A threonine on a surface helix of the KTSC domain-containing protein from Rathayibacter sp. VKM Ac-2801 is touched by all three binding loops (CDRs) of the starting nanobody. All structures and outcomes here are computed, and none rests on a binding measurement.

Target sequence: MNRNRVVSSNVAEVGYDPTTKILEVAFVNGGVYQYLDIPGPLYDELITAPSIGRYLHARIKNAGYTVLRLA

Starting nanobody: QVQLVESGGGLVQAGASLRLSCAASGSISTSGINVMGWYRQAPGKQRELVAAILLGSGYTNYADSVKGRFTISRDRAKNMVYLQMNSLKPEDTAVYYCNFRSISSGGGEESWGQGTQVTVSS

The predicted pose of the binder on its target:
């Protein structure tokens, strides 16, 4: 999946495919993860949040979406 | 780099309205996702999000404390973002900062304006 760089202390890149609803996240300290079944509005809220990293932890990682580690 | 210039701050009484403007200039990626917004910082407090907008789609995000009173909008042709602030309260007193963030393959970018003072007297 194509990813783009973001300004964050712990998230390096994000990518989102609205057709498959897969959010892909590359972390600064390593690790690449895919979160499945992410609605488009949730992605829009993530990228407008004051902290992408805090939003990801609070609303996506802790919300029970299926996650896959790619690296 | 993106440069930001805010305007529209001032001293008003509670219940009044103000409109802040932010002009963005410089190298703005047309292929990336560009986010502009307003943050504010009161004395002795941390800077907090007020409102943000995706320049491309127009999606907006508001802090709970300003929902229904503040409206963020954009003029894509002029790279301008506006904050309409209605029903102002003394608690809205702060320095308001314009923010730009990009999400692009060329690299993430963030810029801040110098700030504009908004003071709401009771």

Numbering runs sequentially along each chain, without an antibody scheme. The threonine is the target's T48, which shares its helix with D44, E45 and I47. The binder's CDR2 lies against this helix, while CDR3 also reaches the target's N-terminal loop, N4 to V7. Each trial alters the parent sequence, meaning the best design so far.

## Trial 1

The binder's S105, in CDR3, hydrogen-bonds through its backbone to the target's N4. What does S105→H do?

Prediction: Binding is expected to stay about the same, and the parent sequence stands. Histidine keeps the bond to N4, probably because a backbone contact asks little of the side chain.

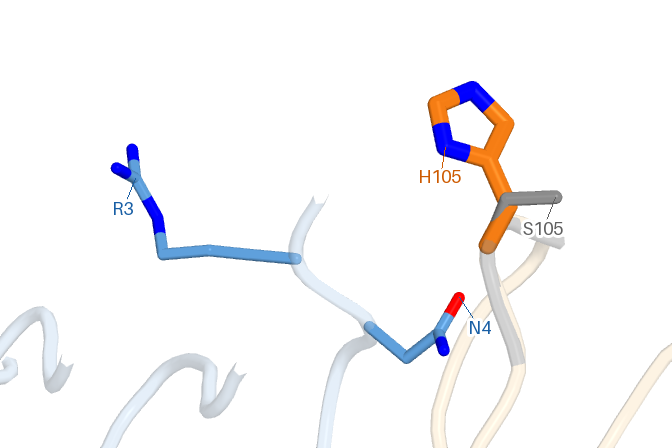
S105→H beside target R3 and N4, with the old side chain gray, the new one orange and target residues blue. In every panel, a dashed line is a polar contact in that particular model; the text goes by what most predictions agree on, which may be fewer bonds.

## Trial 2

In CDR2, Y59 rests on target D44, E45 and T48. In CDR3, G108 grazes target R5, V6 and V7, and E110 leans on V7. How does Y59→N/G108→R/E110→D fare?

Prediction: The variant is predicted to bind far worse, with no reliable placement on the target. Losing the aromatic ring from the helix may contribute, but the three substitutions cannot be separated.

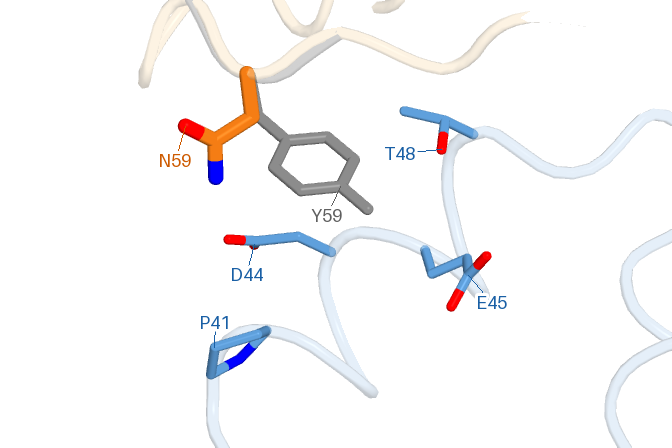
Y59→N laid onto the parent's pose, near target P41, D44, E45 and T48.

## Trial 3

N61 in CDR2 hydrogen-bonds to target T48, and I103 in CDR3 sits against target N4, V6 and I47. What follows from N61→Y/I103→W?

Prediction: This pair is predicted to bind far worse, and no convincing complex emerges. Tyrosine may forfeit the bond to T48, or tryptophan may be too bulky for its site.

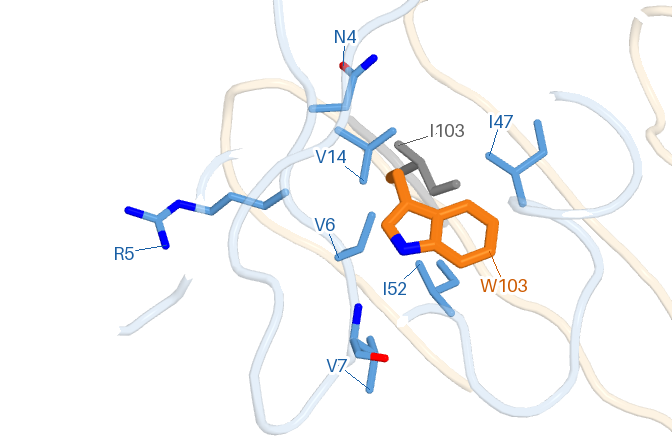
I103→W among target N4, V6, V7, I47 and I52.

## Trial 4

What happens with Y59→V, which puts a small branched side chain where the binder's ring covers target D44, E45 and T48?

Prediction: With valine, the nanobody is predicted to bind worse, and its position becomes uncertain. Valine is hydrophobic but probably too short to cover the same stretch of helix.

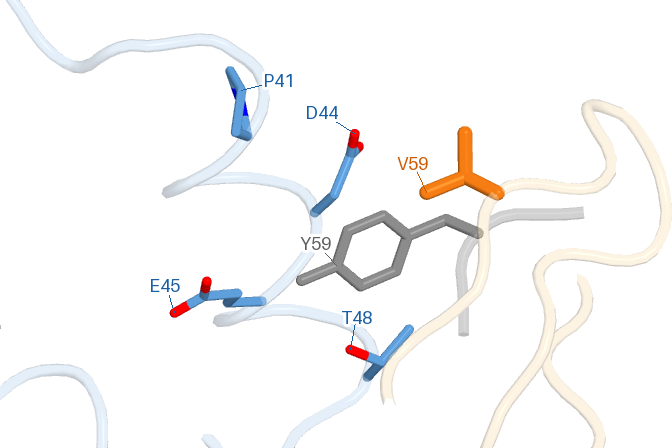
Y59→V opposite target P41, D44, E45 and T48.

## Trial 5

G106 in CDR3 has no lasting contact with the target. Does G106→F change anything?

Prediction: The variant is predicted to bind about as well as the parent sequence, so glycine stays. Phenylalanine finds no stable partner either, which suggests there is room here but little to grip.

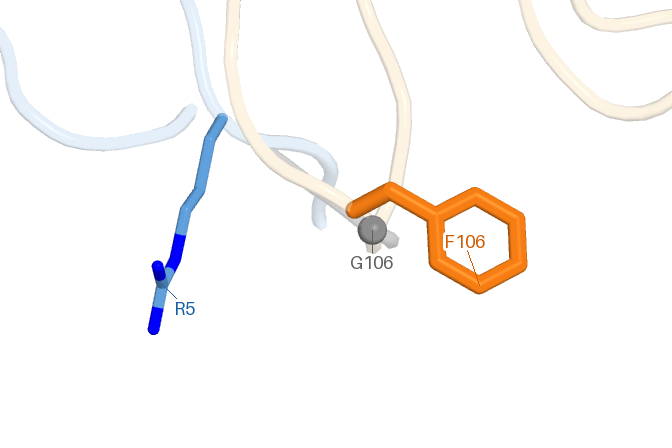
G106→F near target R5.

## Trial 6

L54 in CDR2 lies against target D44, I47 and T48. What is the effect of L54→K, which brings a positive charge?

Prediction: The lysine variant is predicted to bind worse and cannot be placed with confidence. Although the acidic D44 is close, the cost of partly burying a charge beside I47 may outweigh any attraction.

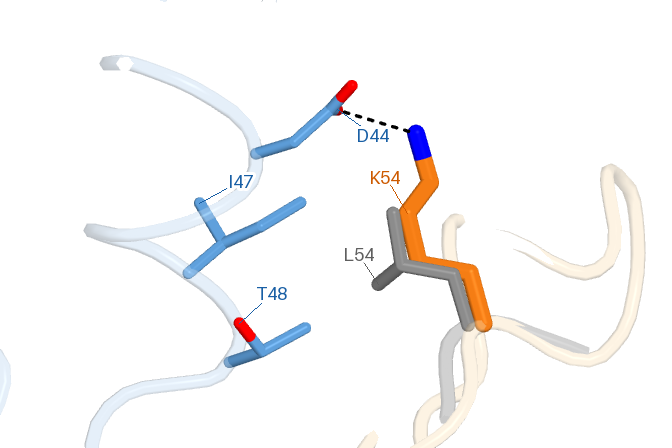
L54→K beside target D44, I47 and T48.

## Trial 7

L54→I moves the side-chain branch nearer the binder's backbone, at the same contact with target D44, I47 and T48. How does it compare?

Prediction: This design is predicted to bind better and becomes the parent sequence. I54 touches the same three residues, and the binder's I33 gains a contact with target Y43. Isoleucine's shape may seat the nanobody more snugly on the helix while keeping the contact nonpolar.

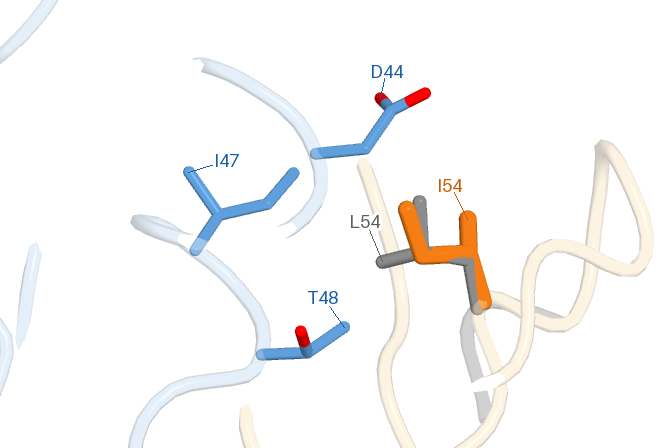
L54→I beside target D44, I47 and T48.

## Trial 8

The binder's I54 now meets target D44, I47 and T48. What does the long, positive side chain of I54→R do?

Prediction: The nanobody is predicted to bind worse, so isoleucine stays. R54 forms a salt bridge with D44 and still touches I47, but both it and the binder's A52 lose their packing against target T48. As with lysine, charge seems a poor exchange for a compact hydrophobic fit.

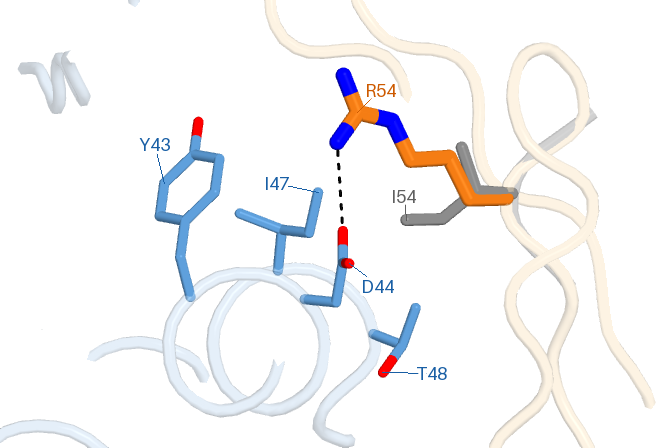
I54→R with target Y43, D44, I47 and T48.

## Trial 9

In CDR3, S104 shares a backbone-to-backbone hydrogen bond with target R5, which G107 only brushes. What comes of S104→R/G107→S?

Prediction: The pair is predicted to bind worse. The bond and the light touch both persist, so the contacts do not explain the result. Repulsion between the new arginine and target R5 is one possibility.

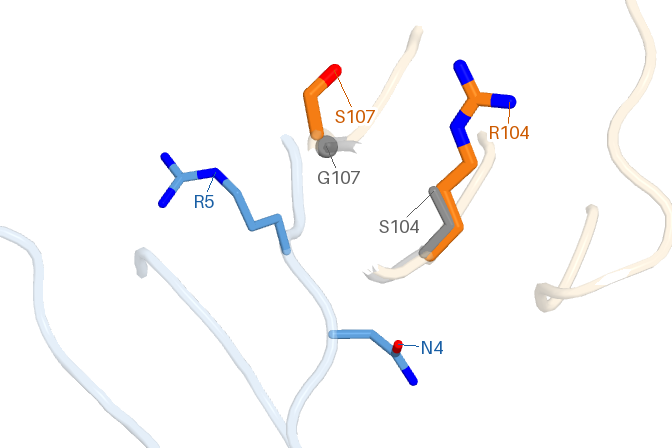
S104→R/G107→S near target N4 and R5.

## Trial 10

G56 in CDR2 makes no consistent target contact, while the backbones of the binder's S104 and S105 bond to target R5 and N4, respectively. How does G56→R/S104→P/S105→Y fare?

Prediction: No dependable pose is found, and the variant is predicted to bind far worse. Proline is a plausible cause, since it lacks an amide hydrogen and constrains the backbone that pairs with R5. The other two substitutions may also contribute.

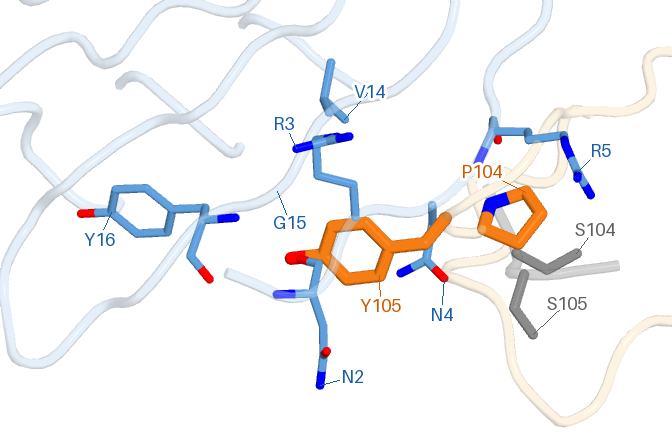
S104→P/S105→Y laid onto the parent's pose, near target R3, N4 and R5.

## Trial 11

What if I54→F sets an aromatic ring where the binder's isoleucine meets target D44, I47 and T48?

Prediction: With phenylalanine, the design is predicted to bind far worse and has no settled position on the target. Hydrophobicity alone appears insufficient, as the rigid ring probably overfills a space that accepts leucine and isoleucine.

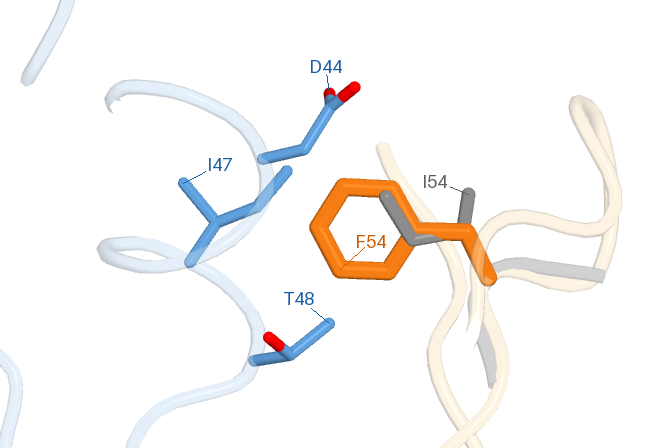
I54→F laid onto the parent's pose, beside target D44, I47 and T48.

## Trial 12

In CDR3, I103 contacts target N4, V6 and I47, while G106 has no regular partner. What results from I103→Y/G106→Y?

Prediction: The double substitution is predicted to bind better, and both tyrosines enter the parent sequence. Y103 keeps target V6 and I47, leaves N4, and adds V7 and I52, while Y106 merely skims R5. The binder's I33 loses target Y43, and its R101 loses a bond to the backbone of target I47. Broader hydrophobic coverage by Y103 is the likelier source of the gain, though neither substitution is tested alone.

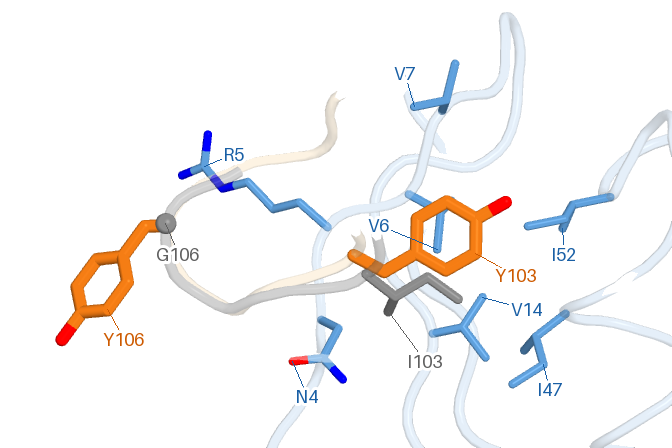
I103→Y/G106→Y among target R5, V6, V7, I47 and I52.

## Trial 13

R101 in CDR3 now hydrogen-bonds to the backbone of target A49 and P50 and rests against P50. What does R101→W do?

Prediction: The tryptophan variant is predicted to bind far worse, leaving no trustworthy model of the complex. Arginine offers several hydrogen-bond donors on a flexible arm, and tryptophan's single donor on a rigid ring probably cannot serve the same backbone carbonyls.

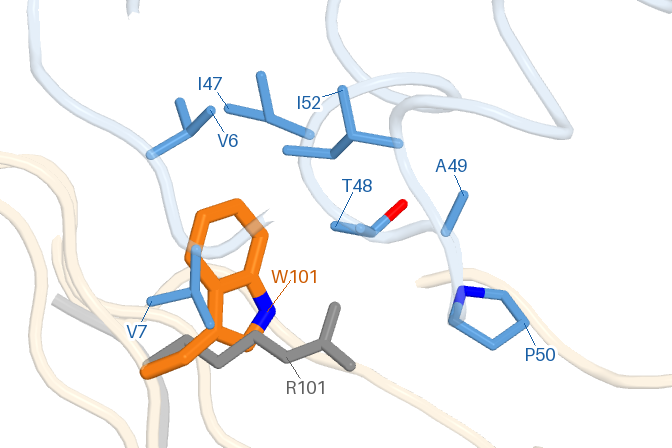
R101→W laid onto the parent's pose, near target I47, T48, A49 and P50.

## Trial 14

The binder's Y59 lies on target D44 and E45 in the parent sequence. What happens when Y59→F removes its hydroxyl?

Prediction: This variant is predicted to bind better, and F59 is carried forward. It touches the same two residues, so the contacts give no clear reason. Taken with the valine result, this suggests that the ring does the useful work, while the hydroxyl may be poorly accommodated.

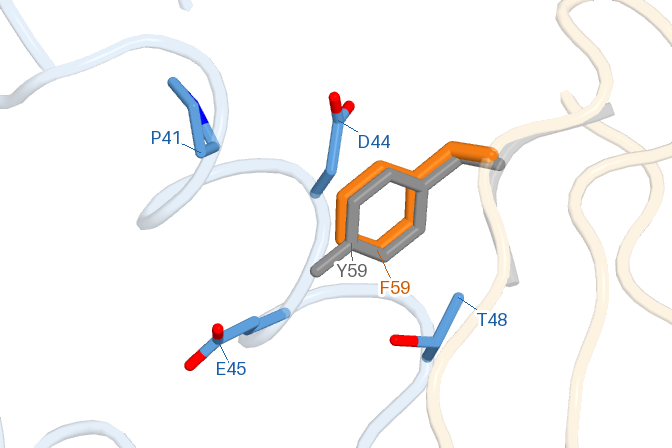
Y59→F opposite target P41, D44, E45 and T48.

## Trial 15

A52 in CDR2 touches target T48, and the backbone of S105 in CDR3 bonds to target N4. How does A52→V/S105→R compare?

Prediction: It is predicted to bind worse than the parent sequence. V52 still touches T48 and the binder's F59 now does too, but its N61 loses the hydrogen bond there. R105 gives up the bond to N4 and only grazes target R3, N4 and R5. Crowding around T48, charge repulsion from the target's arginines, or both could be responsible.

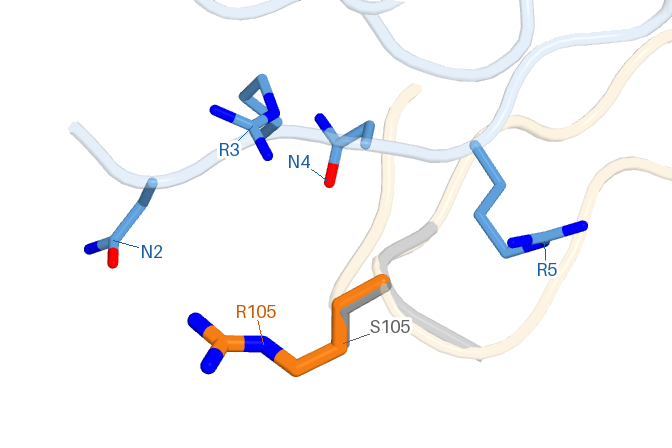
S105→R near target N2, R3, N4 and R5.

## Trial 16

In CDR3, S104 pairs with the backbone of target R5, G107 brushes R5, and E109 lightly touches target V7. What is the effect of S104→T/G107→D/E109→R?

Prediction: Together they yield a design predicted to bind better, and all three are kept. T104 retains the backbone bond, while D107 and R109 remain marginal, so the contacts leave the gain unexplained. Threonine might steady the loop, or aspartate might benefit from the positive charge of R5.

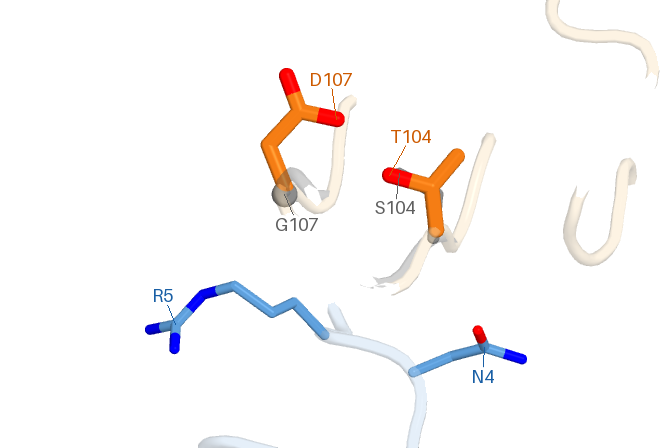
S104→T/G107→D near target N4 and R5.

## The resulting design

The best design overall carries L54→I/Y59→F/I103→Y/S104→T/G106→Y/G107→D/E109→R. It is predicted to bind far better than the starting nanobody, and its interface is modelled with confidence.

Final sequence: QVQLVESGGGLVQAGASLRLSCAASGSISTSGINVMGWYRQAPGKQRELVAAIILGSGFTNYADSVKGRFTISRDRAKNMVYLQMNSLKPEDTAVYYCNFRSYTSYDGRESWGQGTQVTVSS

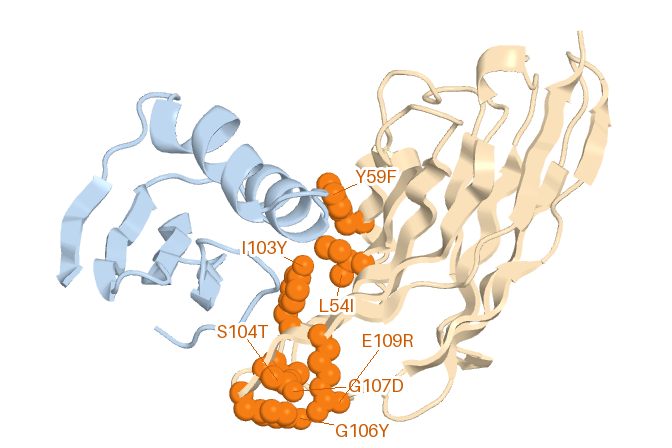
The whole final complex, with the target pale blue, the binder pale orange and the side chains that differ from the start as orange spheres.

On the target's helix, the predictions favor closely fitted nonpolar side chains: isoleucine at binder position 54, against target D44, I47 and T48, and phenylalanine at 59, against target P41, D44 and E45. The best design also surrounds target T48 with V35, a small A52 and a hydrogen bond from N61. Just beyond the helix, framework residues Y39 and L49 rest on target P50, and arginine is favored at binder position 101 to bond with the backbone there.

Along the target's N-terminal loop, the favored design places Y103 against target R5, V6, V7 and nearby I52, with the backbones of its T104 and S105 bonded to target R5 and N4. The support for Y103 and T104 comes only from combined substitutions.

The predictions argue against a positive charge or a phenyl ring at binder position 54, a small side chain at 59, and tryptophan at 101. More tentatively, since these changes come in groups, they discourage extra bulk at 52 or 61, tryptophan at 103, proline at 104, and arginine at 104 or 105, next to the target's own arginines.